# Mutations in a minibinder for a Pseudomonas aldolase

The target was 2,4-dihydroxyhept-2-ene-1,7-dioic acid aldolase from Pseudomonas.

Target sequence: MPSSRAHVPTPDAARYLKRLCNHFAHKLPVELTDDRGLLPFDFGTCRLHATPSALLMDAESADAEGLERLQNVVVSHLDRFAWKEGQLPVNWQVA

Starting binder sequence: MSEEVAEKEKDALSQIEGGISIEEADRLISEVIIALERDRYGRPPDEAYFEEKKNEILYYARIGDYEKLADYLYLVGDDFYGY

The two are predicted to dock like this:
Amino acid sequence: MPSSRAHVPTPDAARYLKRLCNHFAHKLPVELTDDRGLLPFDFGTCRLHATPSALLMDAESADAEGLERLQNVVVSHLDRFAWKEGQLPVNWQVA
Amino acid sequence: MSEEVAEKEKDALSQIEGGISIEEADRLISEVIIALERDRYGRPPDEAYFEEKKNEILYYARIGDYEKLADYLYLVGDDFYGY
């Protein structure tokens, strides 16, 4: 199964986790705890983990097209929520 | 979504949080929603949809909940681009 992982340095990871999960909860059966989240899109699943210094994201999909779509959707929303902090560096690594 | 519309979105959020009148907030929110519809479909938004979404977002501007304001504005963008 195509999968990738990103480590996003930020002191605001828990805030971004909550905003991402609460946003998508309008459309998806999202799961959210204080430091972990699950975004179950039709085209793939993103798992999130907030630490004091980083937001960790694990993405997986049935195919490479779905994985790319998932990565783009998650990053585009993270960028919009982080507009005050500037562009957060997101580098997806094959997992 | 085009970079032009994305910049308009960010500019509106920045001005509203920076403390403009509710009349100016109404205008900026309206301009973003109209720009999103034109960018995606090349036409003005449906009137009932426009008023519903604009008023939802404007409410959060009135009470100063700028995180929810941004969230609901982004939901409008998601309606047009499929996330």

All structures and outcomes here were computed, so each verdict reflects a predicted interface and not a measured affinity.

1. Mutating Asp78 to Ser, in binder helix 4, was predicted to weaken binding. The aspartate had hydrogen-bonded to target His23 and His77 and formed a salt bridge with target Arg80. Serine lacks that charge, but the variant could not be placed reliably, leaving its contacts unknown. The starting design was retained.

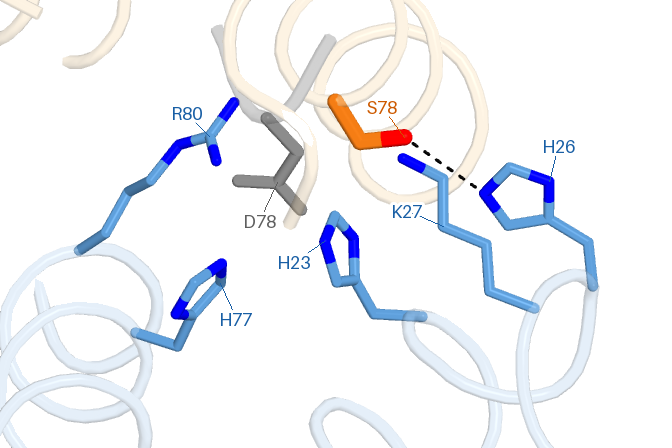
Asp78 to Ser, with the old side chain in gray, the new one in orange, and target His23, His26, Lys27, His77 and Arg80 in blue. These views use one predicted model apiece and draw its polar contacts as dashes; some don't hold up in repeat predictions, and the text doesn't count them.

2. Ser14 to Ile, in binder helix 1, lowered predicted affinity and was dropped. Serine had rested against target Trp83. The variant's position was uncertain, so a poor fit of the branched side chain was only a possible explanation.

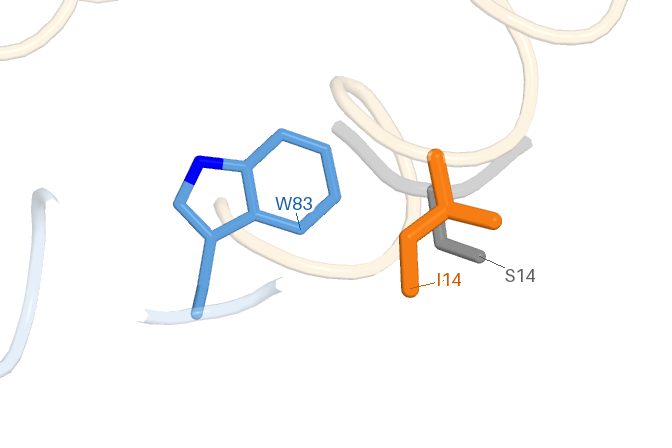
Ser14 to Ile, shown with target Trp83.

3. Glu17 to Asp, also in binder helix 1, was predicted to be harmful and was not kept. Glutamate had formed a salt bridge with target Lys84. Aspartate carries the same charge on a shorter chain, suggesting that reach mattered, although no dependable model of this complex emerged.

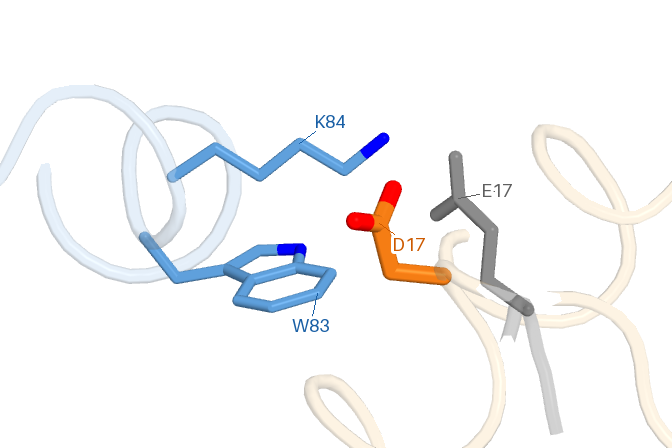
Glu17 to Asp, with the variant superimposed on the earlier design's pose, beside target Trp83 and Lys84.

4. With binder Glu17 to Gln, predicted affinity was lower than for the starting design, which stayed in place. Glutamine preserves the length but removes the charge that had paired with target Lys84. That loss may have mattered, though the variant's binding mode was unresolved.

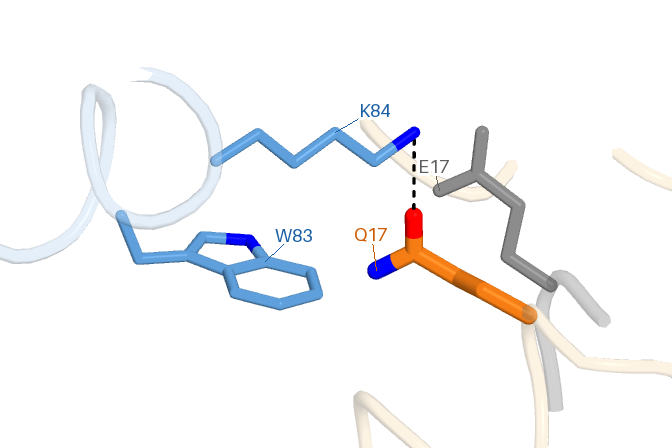
Glu17 to Gln, shown with target Trp83 and Lys84.

5. Leu75 to Phe, in binder helix 4, was predicted to destabilize the complex and was set aside. Leucine had lain against target His23 and His26. A rigid ring may have been too bulky there, but the model was too uncertain to show it.

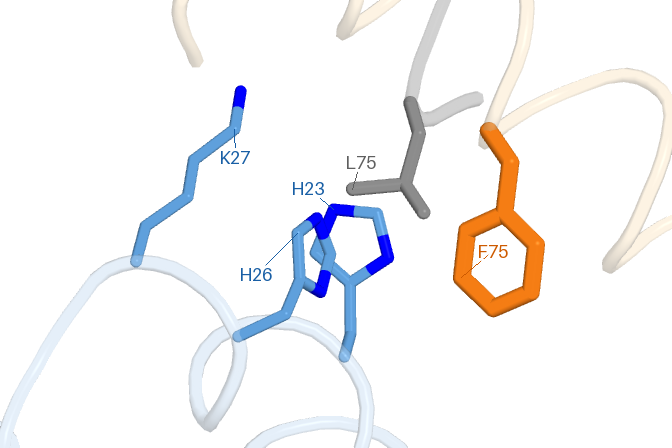
Leu75 to Phe, shown with target His23, His26 and Lys27.

6. Tyr74 to Ile, in binder helix 4, was predicted to strengthen binding. Both residues packed against target Arg80 and Phe81; tyrosine had hydrogen-bonded to the Arg80 backbone, whereas isoleucine bonded to Arg80 through its own backbone. Binder Asp71, Asp78 and Gly82 gained contacts with target Phe81, His23 and Lys27, respectively, while losses included the salt bridge from binder Glu17. A compact hydrophobic residue may have let the helix settle better. This became the best design so far.

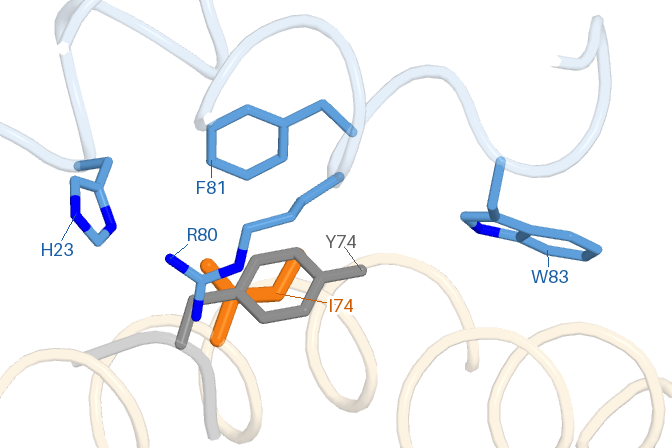
Tyr74 to Ile, shown with target His23, Arg80, Phe81 and Trp83.

7. Binder Ile74 to Pro was predicted to weaken binding greatly, so isoleucine stayed. Proline lacks the amide hydrogen that supports a helix and may have distorted the segment facing target Arg80 and Phe81. No trustworthy arrangement of the complex was obtained.

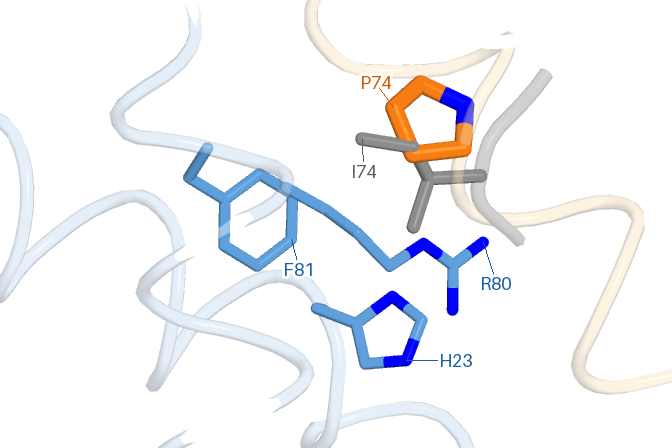
Ile74 to Pro, shown with target His23, Arg80 and Phe81.

8. Leu36 to Tyr, in binder helix 2, gave much higher predicted affinity and was carried forward. Leucine had made no persistent target contact, and tyrosine only grazed target Arg80. However, binder Glu9 now packed against that arginine, and binder Glu17 against target Trp83 and Lys84, while binder Asp78 lost its packing with target His23 and His77. The benefit may therefore have come indirectly, through better seating of helix 1.

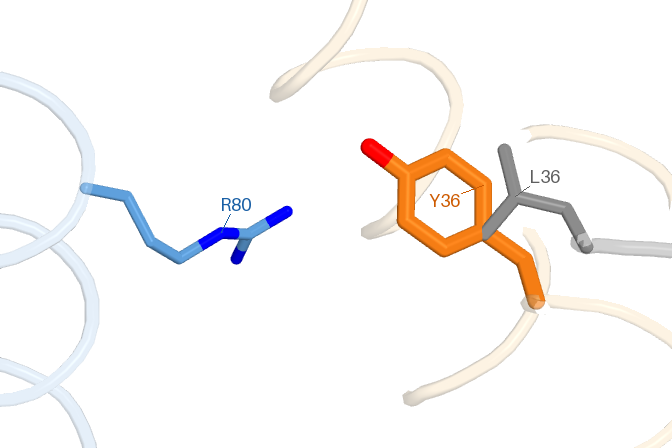
Leu36 to Tyr, shown with target Arg80.

9. Asp78 to Ser, now in a binder carrying Ile74 and Tyr36, was predicted to stabilize the complex greatly and was adopted. Hydrogen bonds to target His23 and His77 gave way to faint contact with target His23 and Lys27. Binder Tyr66 and Asp71 gained packing against target Trp83 and Arg19, respectively, and binder Tyr83 gained a backbone hydrogen bond to target His23, although it and binder Leu75 lost some packing. The same mutation had been unfavorable in variant 1, so its effect evidently depended on the rest of the design.

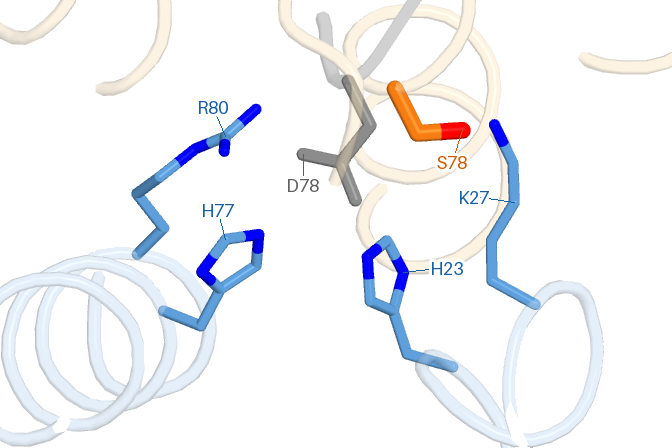
Asp78 to Ser, shown with target His23, Lys27, His77 and Arg80.

10. Ser14 to Asn in binder helix 1 and Glu37 to Ser in helix 2 were together predicted to be helpful. Asparagine packed against target Trp83, which serine had by then only brushed, while binder Tyr66 lost its contact with that ring. Neither residue at position 37 engaged the target steadily. The two contributions could not be separated, and both mutations entered the best design so far.

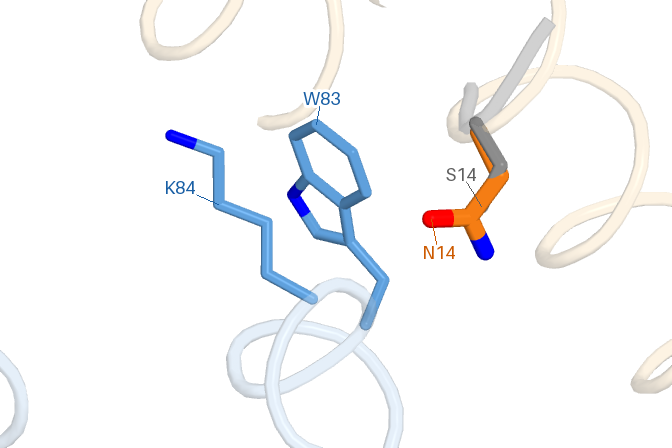
Ser14 to Asn, shown with target Trp83 and Lys84.

11. Combining Ser78 to Asp with Gly82 to Tyr, in the binder's terminal loop, sharply lowered predicted affinity. Aspartate recovered its bonds to target His23, His77 and Arg80, and tyrosine skimmed target Arg69. Meanwhile, binder Tyr83 lost its backbone hydrogen bonds to the same two histidines. Competition for those partners was plausible, but neither mutation could be blamed alone, and both were discarded.

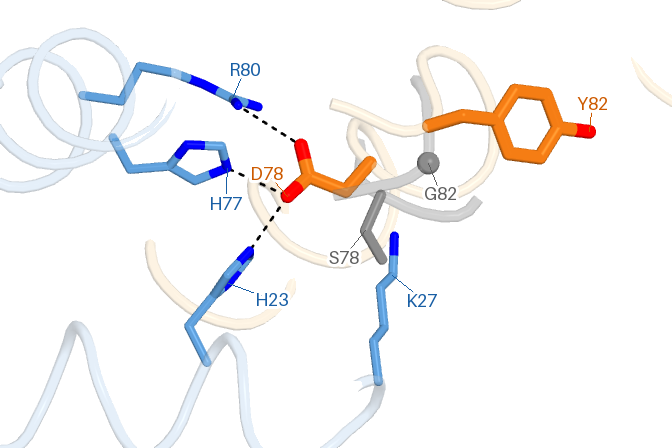
Ser78 to Asp and Gly82 to Tyr, shown with target His23, Lys27, His77 and Arg80.

12. The binder mutations Ser78 to Tyr and Tyr83 to Ser were jointly predicted to be very harmful, and neither was kept. The terminal tyrosine had nestled against target Phe24, Phe41 and Phe43. Removing its ring, adding bulk at position 78, or both could have been responsible; the variant could not be positioned with any certainty.

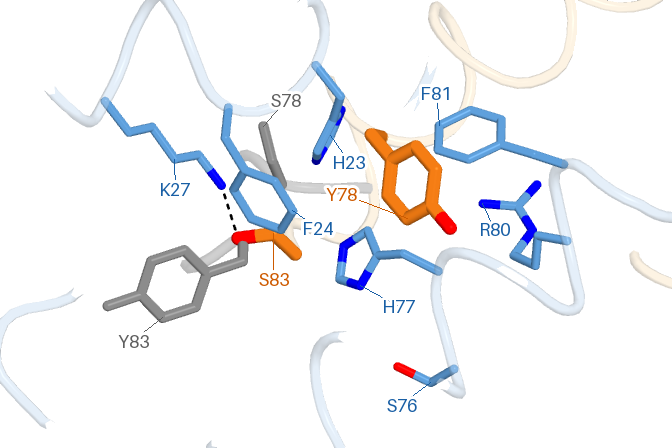
Ser78 to Tyr and Tyr83 to Ser, shown with target residues including His23, Phe24, Lys27 and His77.

13. Met1 to Phe, at the binder's amino terminus, was predicted to weaken binding, and methionine remained. Either side chain lay against target Arg80. Binder Glu67 gained a salt bridge to target Lys84, but binder Asn14, Glu67 and Asp71 lost packing against target Trp83, Arg19 and Phe81, respectively. Accommodating the stiffer side chain may have disturbed the wider interface.

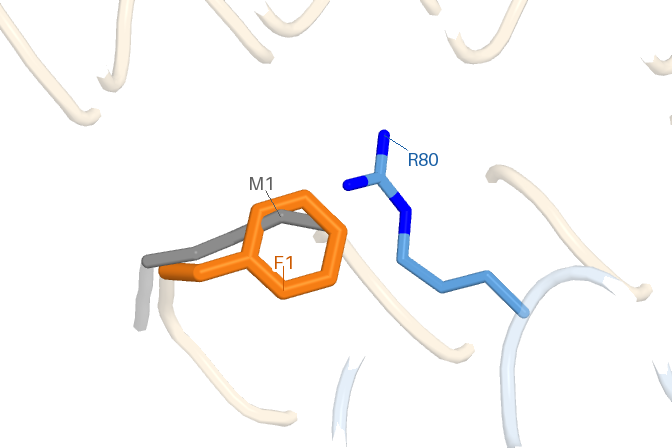
Met1 to Phe, shown with target Arg80.

14. Glu9 to Asp, in binder helix 1, was predicted to destabilize the complex severely and was rejected. The salt bridge to target Arg80 survived, but neither residue 9 nor binder Met1 still packed against that arginine. New contacts to it from binder Leu13 and Tyr36 apparently did not compensate. Glutamate's extra methylene probably allowed charge pairing and packing at once.

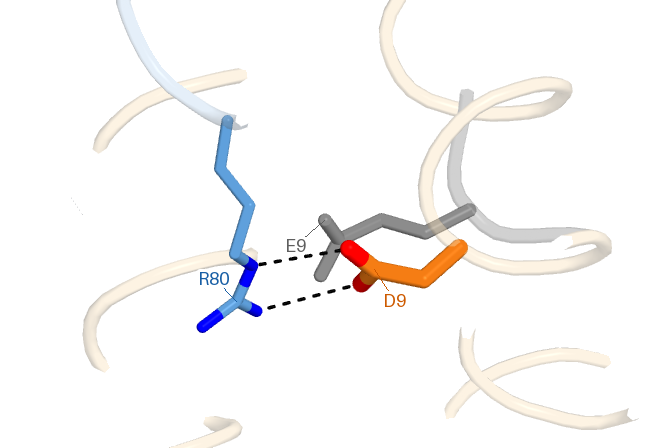
Glu9 to Asp, shown with target Arg80.

15. For binder Ile74 to Gln, predicted affinity was far lower than for the best design so far. Glutamine still lay against target Arg80 and Phe81 and added hydrogen bonds to target Arg19 and Arg80, yet binder Glu9, Glu67 and Asp71 all lost packing. The new bonds may not have repaid the cost of taking a polar amide out of water. Isoleucine was retained.

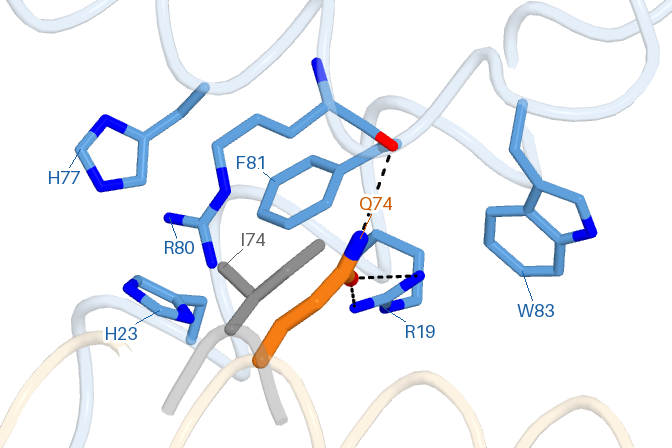
Ile74 to Gln, shown with target residues including Arg19, Arg80 and Phe81.

16. Tyr83 to Gln, at the binder's carboxyl terminus, was predicted to weaken binding substantially and was not adopted. Contacts with target Phe24, Phe41 and Phe43 vanished, as did backbone hydrogen bonds to target His23 and His77. Glutamine instead leaned on His77 and bonded through its backbone to target Lys27. This single mutation suggested that the phenylalanine cluster favored a large aromatic partner.

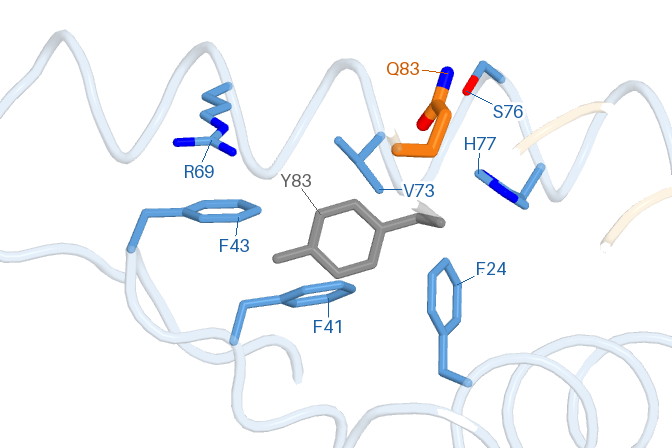
Tyr83 to Gln, shown with target residues including Phe24, Phe41, Phe43 and His77.

17. Glu17 to Ile, in binder helix 1, was predicted to be harmful, so glutamate stayed. Isoleucine preserved the packing against target Trp83 and Lys84 but could not form the salt bridge to the lysine, which the best design so far had regained. Alongside variants 3 and 4, this pointed to a preference for both length and negative charge.

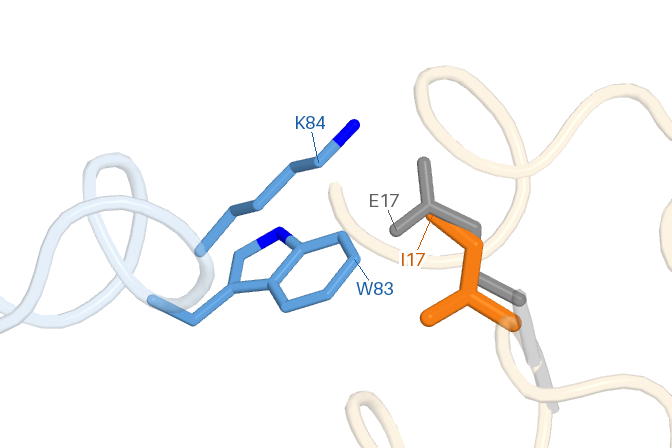
Glu17 to Ile, shown with target Trp83 and Lys84.

18. Asp71 to Glu, in binder helix 4, left predicted affinity essentially unchanged. Aspartate had touched target Phe81 and formed a salt bridge with target Arg19; glutamate instead packed against target Asn22 and His26, hydrogen-bonding to the latter. Binder Glu17, Tyr72 and Ser78 gained contacts, while binder Glu67 lost its salt bridge to target Arg15. Gains and losses seemed to balance, and aspartate was kept.

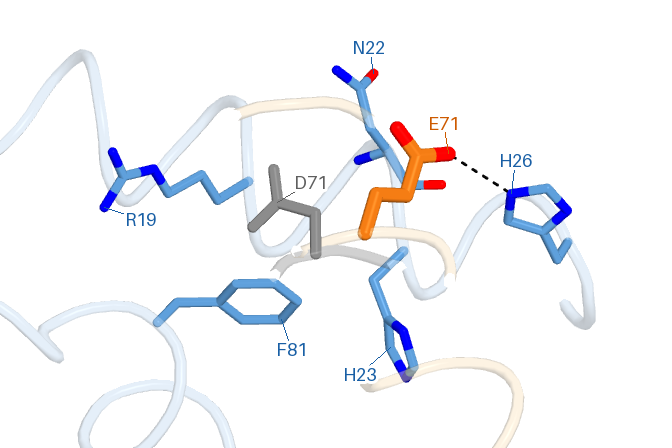
Asp71 to Glu, shown with target Arg19, Asn22, His23, His26 and Phe81.

The best design overall was variant 10, whose predicted affinity was far higher than that of the start and whose interface was modelled with confidence. It carried Ser14 to Asn, Leu36 to Tyr, Glu37 to Ser, Tyr74 to Ile and Asp78 to Ser.

Final binder sequence: MSEEVAEKEKDALNQIEGGISIEEADRLISEVIIAYSRDRYGRPPDEAYFEEKKNEILYYARIGDYEKLADYLILVGSDFYGY

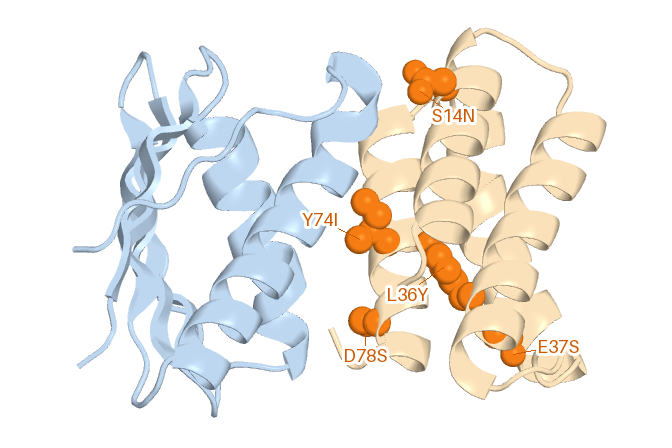
The whole final complex, with the target in pale blue, the binder in pale orange and the side chains that differ from the start as orange spheres.

The predictions favored a binder that met this target's aromatic residues with hydrophobic packing and its basic residues with acidic side chains. The packing came from an aromatic residue at binder position 83 against target Phe24, Phe41 and Phe43, a compact aliphatic residue at 74 against target Arg80 and Phe81, and leucine at 75 against target His26. Binder Lys10, Leu13, Asn14 and Ala70 gathered around target Trp83. Glutamates were preferred at binder positions 9 and 17, pairing with target Arg80 and Lys84, while binder Glu67 paired with target Arg15 and Arg19, and position 71 accepted either acid. Tyrosine was favored at binder position 36 despite little direct contact, as was serine at 78 once Ile74 and Tyr36 were present.

The predictions argued against shortening the binder's glutamates at 9 and 17, removing the charge at 17, replacing the ring at 83, or introducing phenylalanine at 1 or 75, isoleucine at 14, or proline or glutamine at 74. They also tended to disfavor extra hydrogen bonds that came at the expense of established packing.